# Design review: a nanobody against a Bacilli N-acetyltransferase

The starting design is a 114-residue nanobody (VHH) that sits against several strands and neighboring loops of an N-acetyltransferase from Bacilli. Every structure and binding change described here comes from a computer model, and none has been measured.

Target sequence: MEFKFVELGGDAFAFRYDENGKMLAEITWTILGDVMVMDHTYVSPDLRGQGVAKKILDRAADYAREQDLKMEPVCSYVVTAFERYKEYEDVKV

Starting nanobody: QVQLVESGGGLVQAGGSLRLSCAASGSILSKYPVGWYRQAPGKQRELVAAIFTVGYLQYADSVKGRFTLSRDNAKNTVYLQMNSLKPEDTAVYYCNVKVGGQYWGQGTQVTVSS

This is the structural model for those sequences.
């Protein structure tokens, strides 16, 4: 499963997974300084049971590491994931 | 809808100080990241300072040590204390709140004479 980097306009960005022209997963953020403000996570019911929310968050975290950025959790999934998993401590604001 | 009001701008001599305020209705400034930006004539808007919900602060290199960003959650207000002002700090200053979209105030003019 490969997530595509998308520029949404202004300072907003996403990783998306599309299949047959249909968007099935997305995580979005806006940039404030050197911080990605993680504001939305979507996973289609069609992808249920595959851990896609964790996978797309991991891709966003790898992007943050690659770009020397931090991440602020705003959307509920990312808030919960950052509380649950220790592997995000290096990118957590 | 979010309503933001910047205030505190004005004319000041180099070396002087000003304190800018960004006020909003509700408790939105304590719940979301807030940035101060400035735009000088003929230049692109640039980030000056940002405060995040956990209290993490970021400053542009050009203002470090001179500007201080703070938040008063009881008043739902964010302050930018600007000390040791230079003519190159002359700009319209805007506050911005990152709430599912971008919300801007109308700006406050800061003019620093030499």
């Amino acid at each position: 499963m490969e997530f595509k980097f998308v520029e949404l306009g202004g300072d907003a960005f996403a990783f998306r997974y599309d299949e047959n022209g249909k968007m099935l997963a997305e995580i979005t953020w806006t940039i404030l300084g050197d911080v990605m403000v993680m504001d939305h996570t979507y996973v289609s019911p069609d992808l249920r049971g595959q851990g896609v929310a964790k996978k797309i968050l991991d891709r966003a975290a790898d992007y943050a590491r690659e770009q020397d950025l931090k991440m602020e959790p705003v959307c509920s999934y990312v808030v919960t994931a950052f509380e649950r998993y220790k592997e995000y401590e290096d990118v957590k604001v | 809808q979010v309503q933001l009001v910047e205030s505190g701008g004005g004319l000041v001599q180099a070396g002087g100080s000003l304190r800018l305020s960004c006020a909003a209705s509700g408790s939105i400034l304590s719940k979301y990241p807030v940035g101060w930006y400035r735009q000088a004539p003929g230049k692109q808007r640039e980030l000056v300072a940002a405060i995040f919900t956990v209290g993490y602060l970021q400053y542009a290199d050009s203002v470090k040590g001179r500007f201080t960003l703070s938040r008063d959650n009881a008043k739902n207000t964010v302050y930018l204390q600007m000390n040791s002002l230079k003519p190159e700090d002359t700009a319209v200053y805007y506050c911005n709140v990152k709430v599912g979209g971008q919300y801007w105030g109308q700006g406050t003019q800061v003019t620093v004479s030499s």

Residues are numbered sequentially along each chain, with no antibody numbering scheme.

The binder's L47 (framework), A50 and F52 (both CDR2) gather around target L32, and F52 also reaches target V35 and E72. In the binder's CDR1, Y32 rests on target V74, and P33 on target V37 and E72. Further along CDR2, T53 hydrogen-bonds to target E72, V54 and Y56 lie against target V93, and Q58 touches target G33 and hydrogen-bonds to target D34. From CDR3, K98 lies across target L32 and V37 and forms a salt bridge with target D11, which also takes a hydrogen bond from the binder's Q102.

Each mutant is built on the running best and compared with it. All swaps are in the binder.

## 1. V54N+V99G

It seems that V54N+V99G, when placed in the starting design, is favorable to predicted binding. In CDR2, V54 makes only a nonpolar contact with target V93, the last residue of the chain shown. N54 instead hydrogen-bonds to that residue's backbone, a job suited to a small, neutral amide.

Position 99 in CDR3 has no lasting contact with the target as either valine or glycine, though glycine could change how the loop bends. The new hydrogen bond is the more visible explanation, but the swaps arrive together and neither can take the credit alone. Both are carried forward.

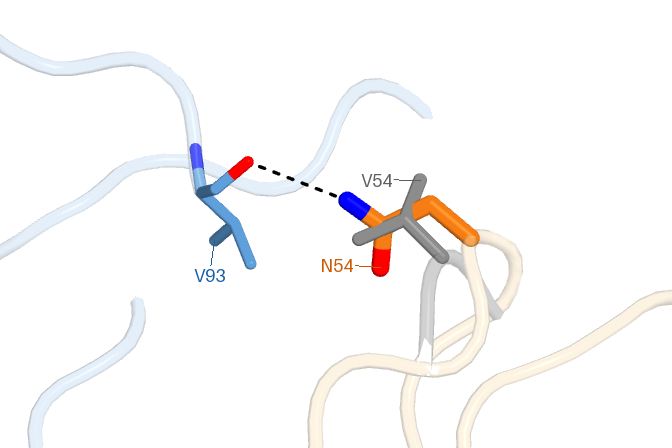
V54N beside target V93, with the old side chain in gray, the new one in orange and the target in blue. Here and below, any dashes link polar atoms that lie close in one sampled model; the text counts only contacts that most of the models share.

## 2. N54F

Relative to the running best, N54F makes the nanobody a poorer predicted binder of the target. Phenylalanine has no side-chain donor to keep the hydrogen bond to the backbone of target V93, and its ring finds no stable contact in exchange. The neighboring binder residue, T53, also loses its packing against target E72. This edge of the site appears to have more use for a polar group than for hydrophobic bulk, and N54 stays.

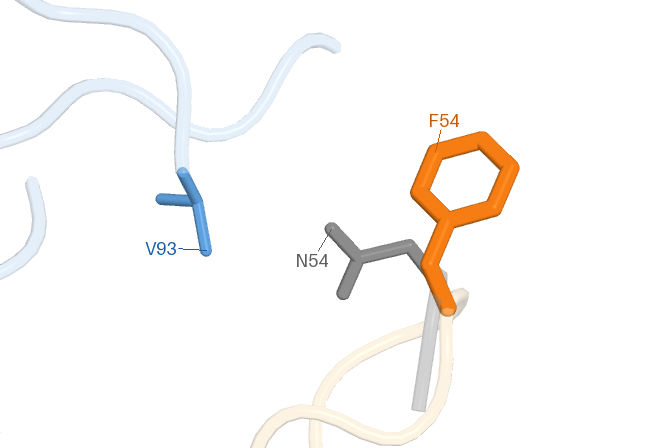
N54F shown with target V93.

## 3. N54D

The predicted outcome of N54D is a loss of binding to the target. Aspartate is almost the same size and shape as asparagine, so the difference is mainly chemical. The amide that can donate a hydrogen bond becomes a carboxylate that cannot, the bond to the backbone of target V93 disappears, and a negative charge now sits near target E72. The lost bond and the repulsion probably both contribute. The running best keeps N54.

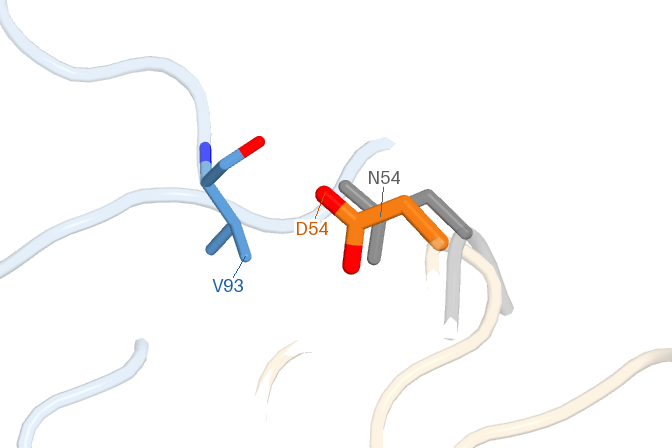
N54D shown with target V93.

## 4. F52L

It seems that F52L, when placed in the running best, is strongly unfavorable to predicted binding. The binder's F52 spans target L32, V35 and E72 from the middle of CDR2. With leucine there, the model cannot place the nanobody reliably, so there are no new contacts to interpret. Leucine is still hydrophobic but is smaller and branched, which suggests that the breadth and flat shape of the ring matter. F52 is retained.

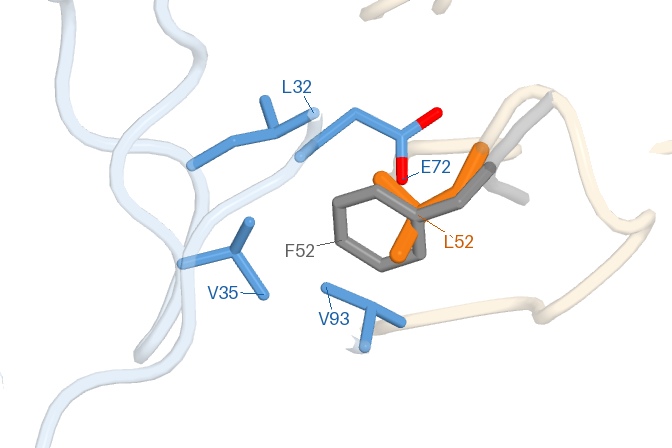
F52L among target L32, V35, E72 and V93.

## 5. P33K+F52M

Relative to the running best, P33K+F52M makes the nanobody a much poorer predicted binder. Before the swaps, the binder's P33 in CDR1 lies against target V37, E72 and V74, while F52 covers the adjoining patch. The mutant has no dependable modelled position on the target.

Two rigid rings give way to long, flexible side chains, and the lysine brings a charge toward two target valines. Either swap could be responsible, and the nearby target E72 does not appear to offer the lysine enough to rescue the pair. Neither is kept.

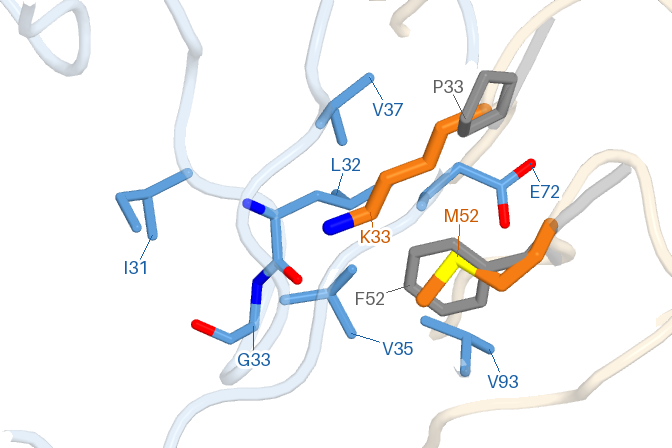
P33K+F52M laid onto the earlier design's pose, with target I31, L32, G33, V35, V37, E72 and V93.

## 6. T53R

The predicted outcome of T53R is no real change in binding to the target. The binder's T53 lies against target E72 and hydrogen-bonds to it through both backbone and side chain. R53 keeps the backbone bond and the packing, gives up the side-chain bond, and forms a new one to the backbone of target P73. Elsewhere, the binder's K98 picks up contact with target V37.

The exchange looks roughly even. Although arginine is placed beside a glutamate, no salt bridge appears in the model. The running best continues with T53.

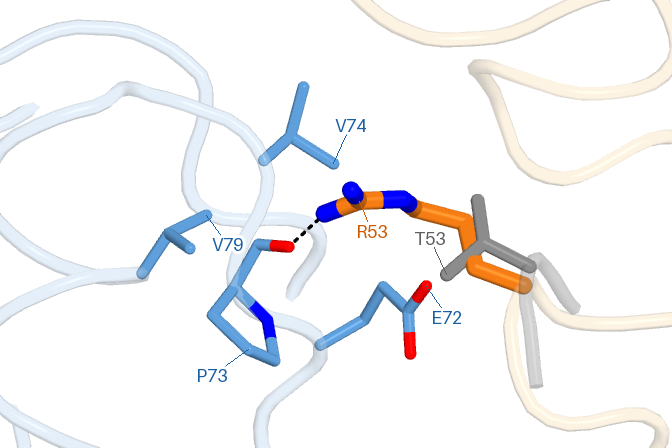
T53R near target E72, P73, V74 and V79.

## 7. T53D

It seems that T53D, when placed in the running best, is unfavorable to predicted binding. The threonine's hydrogen bonds and packing with target E72 are lost, and D53 puts one carboxylate close to another. The binder's K98 again gains contact with target V37, without making up the difference.

Position 53 tolerates a much larger arginine, so charge is a likelier problem than size. As at position 54, an acid seems to be a bad neighbor for target E72. The swap is dropped.

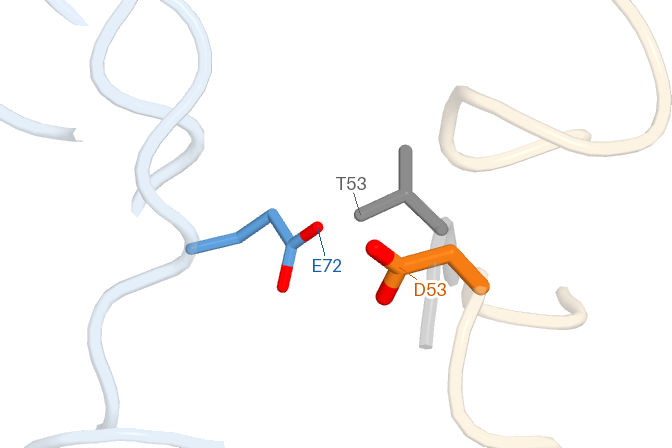
T53D next to target E72.

## 8. G35T

Relative to the running best, G35T makes the nanobody a weaker predicted binder. The binder's G35, at the end of CDR1, only grazes target L32, and threonine does no more. Meanwhile the binder's Q58 loses its hydrogen bond to the backbone of target D34.

The local contacts explain little here. One possibility is that a branched side chain, added where glycine leaves room, nudges the surrounding residues out of their best fit. Glycine stays.

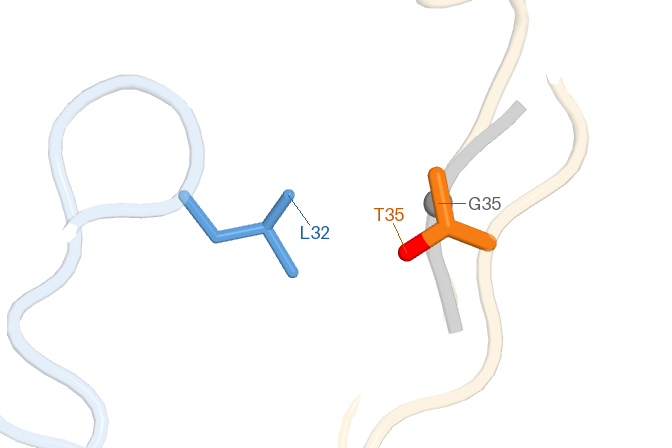
G35T beside target L32.

## 9. F52Y

The predicted outcome of F52Y is a loss of binding to the target. Tyrosine keeps the ring that the binder's F52 sets against target L32, V35 and E72, and adds only a hydroxyl, yet the model no longer settles on a trustworthy arrangement of the complex. An aromatic ring alone is apparently not enough. The extra length or polarity may suit this largely nonpolar patch poorly, though no contacts are available to confirm it. F52 remains.

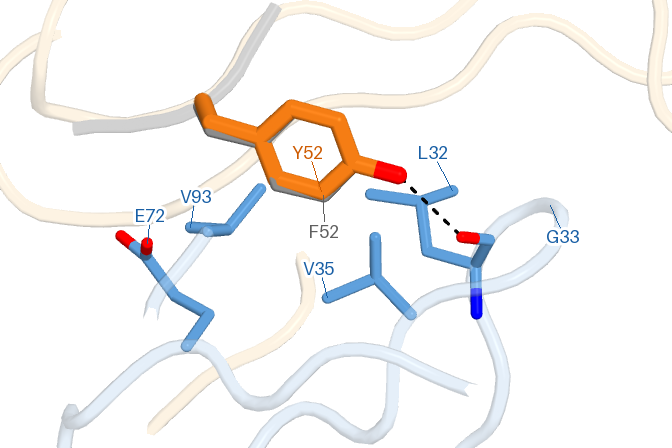
F52Y among target L32, G33, V35, E72 and V93.

## 10. G100H

It seems that G100H, when placed in the running best, is favorable to predicted binding. The binder's G100 in CDR3 has no side chain and no persistent contact with the target. Histidine reaches across to rest on target V74, and the binder's K98 gains contacts with target T30 and V37.

The likely benefit is that the ring uses surface that glycine cannot reach, perhaps seating the rest of CDR3 more closely too. H100 joins N54 and G99 in the running best.

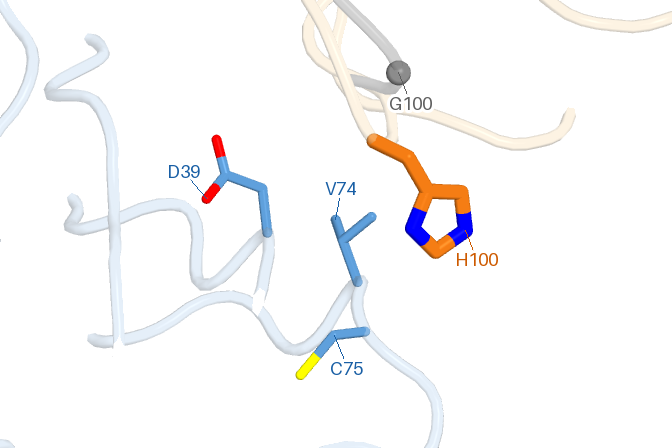
G100H with target D39, V74 and C75.

## 11. F52L

Relative to the running best, which now carries H100, F52L makes the nanobody a far poorer predicted binder. In this background the binder's F52 touches target V93 as well as L32, V35 and E72. Leucine once more leaves the model unable to dock the nanobody with any certainty. The added CDR3 contact evidently cannot stand in for the ring in CDR2, and the swap is discarded.

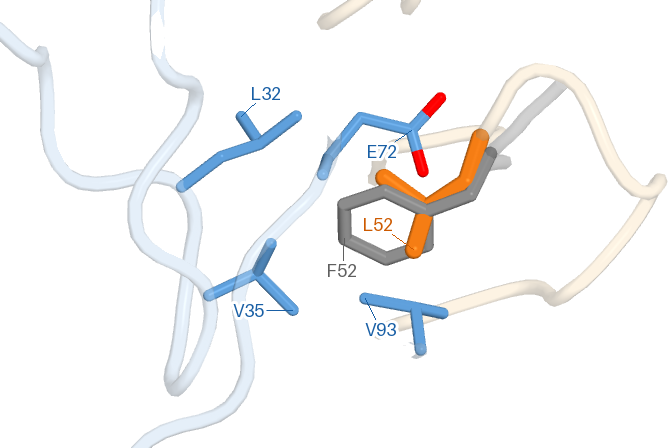
F52L in the H100 background, with target L32, V35, E72 and V93.

## 12. F52Y

The predicted outcome of F52Y in the H100 background is a large loss of binding. This time the contacts can be read. The binder's Y52 keeps the phenylalanine's packing against target L32, V35, E72 and V93, and adds a hydrogen bond to the backbone of target L32.

Those contacts do not explain the loss. Burying the hydroxyl may cost more than the bond returns, or making room for it may strain the fit. Either way, an extra hydrogen bond is no guarantee of a better design. F52 stays.

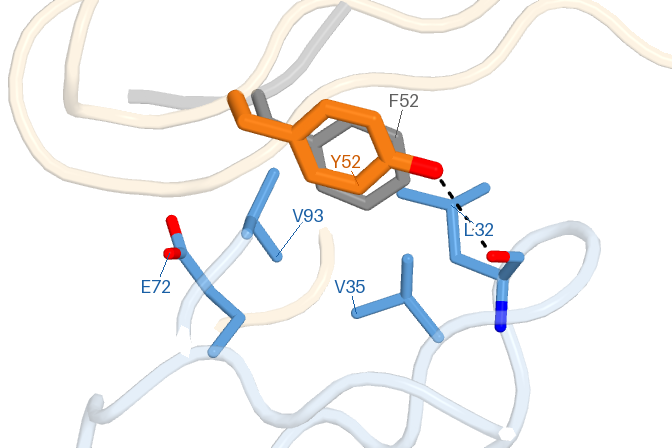
F52Y in the H100 background, with target L32, V35, E72 and V93.

## 13. F52Y+H100M

It seems that F52Y+H100M, when placed in the running best, is strongly unfavorable to predicted binding. The binder's Y52 makes the same contacts as in the previous mutant, including the bond to the backbone of target L32. M100 fails to hold the histidine's contact with target V74, and the binder's K98 loses touch with target T30.

F52Y alone already brings a large predicted loss, so the methionine's own cost is unknown. It does not rescue the tyrosine, and neither swap goes forward.

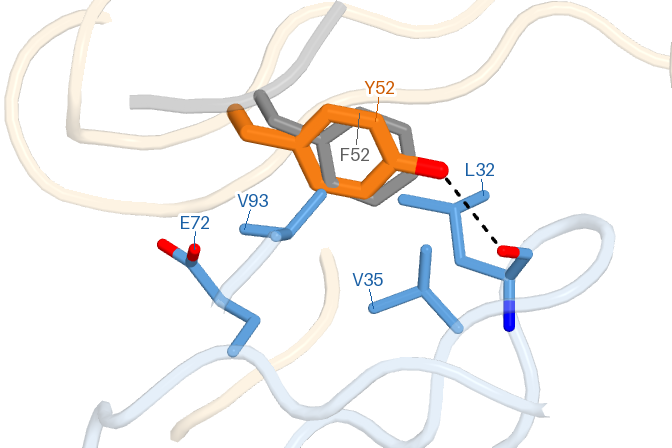
F52Y from the F52Y+H100M mutant, with target L32, V35, E72 and V93.

## 14. A50T

Relative to the running best, A50T makes the nanobody a much weaker predicted binder. The binder's A50 in CDR2 sets its methyl group directly against target L32. With threonine, the model finds no convincing way to seat the nanobody. A branched, partly polar side chain probably crowds a spot where alanine just fits, although this mutant cannot separate size from polarity. A50 is kept.

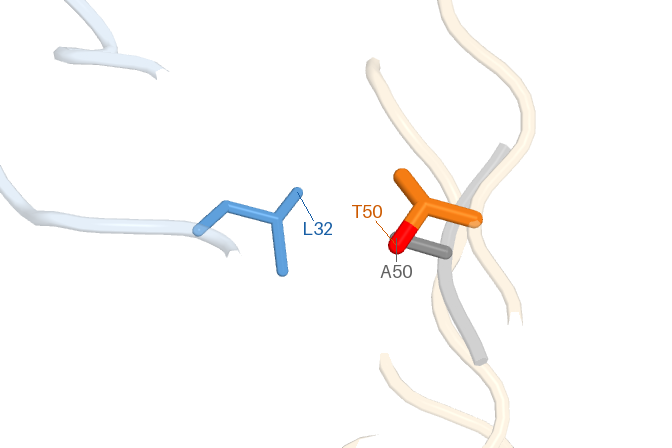
A50T beside target L32.

## 15. H100R

The predicted outcome of H100R is essentially unchanged binding to the target. The binder's H100 rests on target V74, whereas R100 brushes lightly along target D39, V74, C75 and S76, with no salt bridge to the aspartate. Several light contacts may be worth about as much as one firmer one. Position 100 thus appears to have some latitude, but arginine offers no advantage and histidine stays.

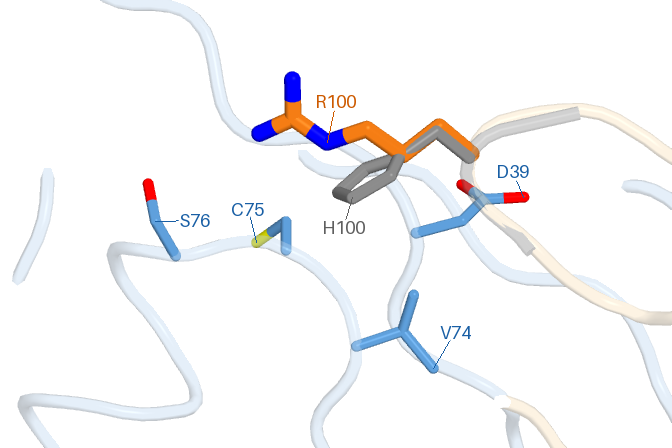
H100R near target D39, V74, C75 and S76.

## 16. K98R

It seems that K98R, when placed in the running best, is favorable to predicted binding. The binder's K98 forms a salt bridge with target D11 and lies along target T30, L32 and V37. R98 preserves the salt bridge and the packing against L32 and V37, turns the T30 contact into a hydrogen bond, and adds another to the backbone of target I31.

The charge is the same, so the gain plausibly comes from the guanidinium group, whose spread of donors can serve several partners at once. R98 is carried forward.

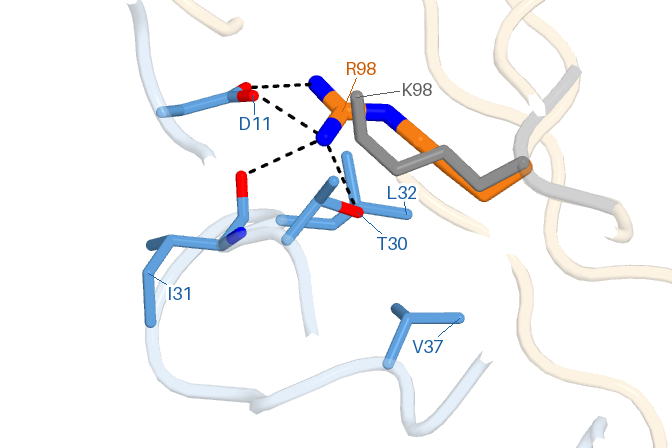
K98R with target D11, T30, I31, L32 and V37.

## 17. Y32L+Q102M

Relative to the running best, Y32L+Q102M makes the nanobody a poorer predicted binder. In CDR1, the binder's Y32 lies against target V74, which the shorter leucine only skims. In CDR3, Q102 hydrogen-bonds to target D11, and methionine trades that bond for a nonpolar contact with target T30. The binder's H100 also loses its packing against target V74, while T53 gains a backbone hydrogen bond to target E72.

Thinner coverage of target V74 and a missing partner for target D11 are both plausible causes, and this mutant cannot tell them apart. Both swaps are left behind.

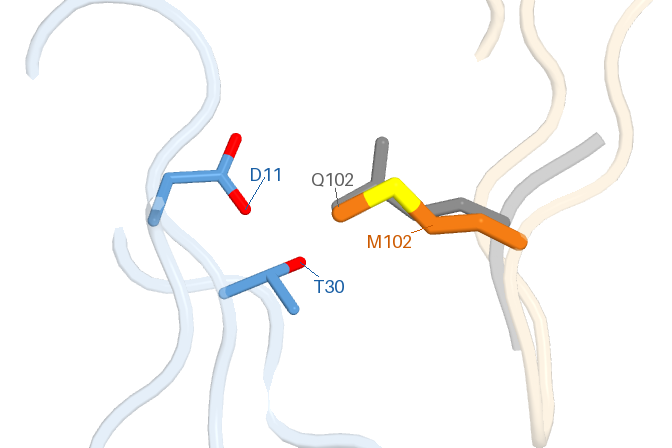
Q102M from the Y32L+Q102M mutant, with target D11 and T30.

## 18. G35V

The predicted outcome of G35V is a large loss of binding to the target. The new valine presses on target L32, which glycine hardly reaches, but the binder's Y37, L47 and A50 all lose contact with that leucine. There are gains elsewhere: the binder's T53 bonds through its backbone to target E72, Q58 bonds to the backbone of target L32, and H100 touches target C75.

The pattern suggests that valine props target L32 away from the residues that normally cradle it. Together with G35T, it argues that the empty space at binder position 35 is useful. Glycine is retained.

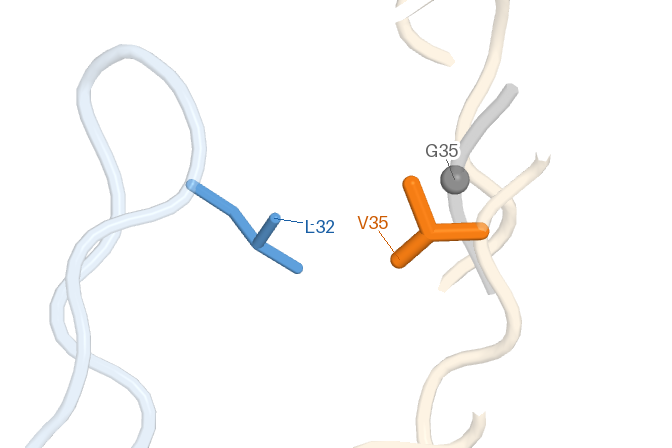
G35V beside target L32.

## 19. F52R+Y56F

It seems that F52R+Y56F, when placed in the running best, is unfavorable to predicted binding. The binder's R52 still covers target L32, V35, E72 and V93, and adds a salt bridge to E72 and a hydrogen bond to the backbone of L32. F56, however, does not maintain the tyrosine's contact with target V93.

Elsewhere in the binder, P33 gains contact with target V74, T53 trades its packing against target E72 for a backbone hydrogen bond, and Q58 loses its bond to the backbone of target D34. The cost could come from a charge on a largely nonpolar patch, from the loss at position 56, or from both. Neither swap is adopted.

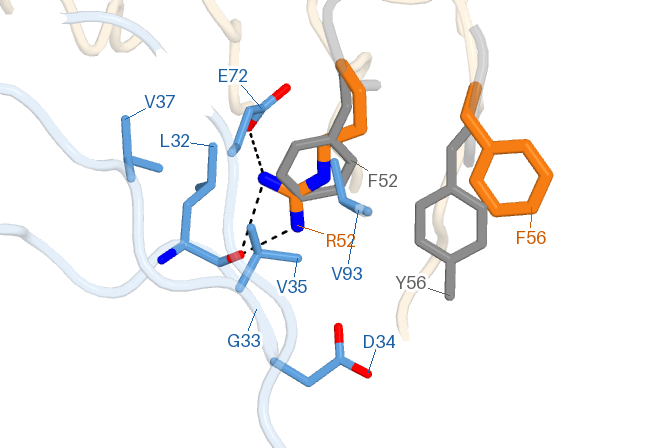
F52R+Y56F with target L32, G33, D34, V35, V37, E72 and V93.

## The final design

The best design overall is the one from mutant 16, which differs from the start by V54N+K98R+V99G+G100H. It is predicted to bind far better than the starting nanobody, and its interface is modelled with confidence. In this complex the binder's H100 also hydrogen-bonds to the backbone of target D39.

Final nanobody: QVQLVESGGGLVQAGGSLRLSCAASGSILSKYPVGWYRQAPGKQRELVAAIFTNGYLQYADSVKGRFTLSRDNAKNTVYLQMNSLKPEDTAVYYCNVRGHGQYWGQGTQVTVSS

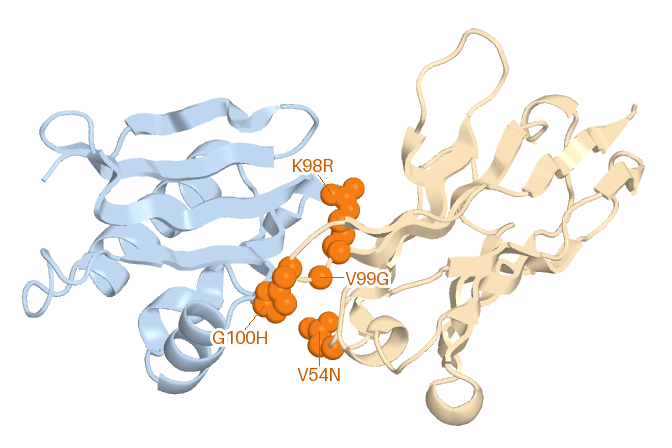
The whole final complex, with the target in pale blue, the binder in pale orange and the side chains that differ from the start as orange spheres.

## What this target wants from a binder

The predictions favor a close, nonpolar fit around target L32, supplied by the binder's Y37, L47, A50 and F52. Phenylalanine at 52 appears essential among the residues tried: leucine and tyrosine each lower predicted binding on their own, and so do the pairs containing methionine or arginine. Binder positions 35 and 50 are best left as glycine and alanine, since even modest branched side chains are penalized there.

Around target E72 and V93, the predictions favor hydrogen-bond donors. Threonine and arginine serve about equally at binder position 53, and asparagine does better than phenylalanine or aspartate at 54. Acids at either position should be avoided.

In CDR3, the model prefers arginine at 98, where it can engage target D11, T30 and I31 while lying over target L32 and V37. At 100 it favors a side chain that reaches toward target V74, with histidine and arginine about equal. The binder's Y32, P33, Y56 and Q102 are changed only in pairs and Q58 not at all, so keeping them is a sensible default, though their individual worth is untested.

Above all, the predictions favor adding contacts from CDR3 while leaving the fit around target L32 undisturbed. New hydrogen bonds, salt bridges and bulk in that core bring no predicted gain in any of these mutants.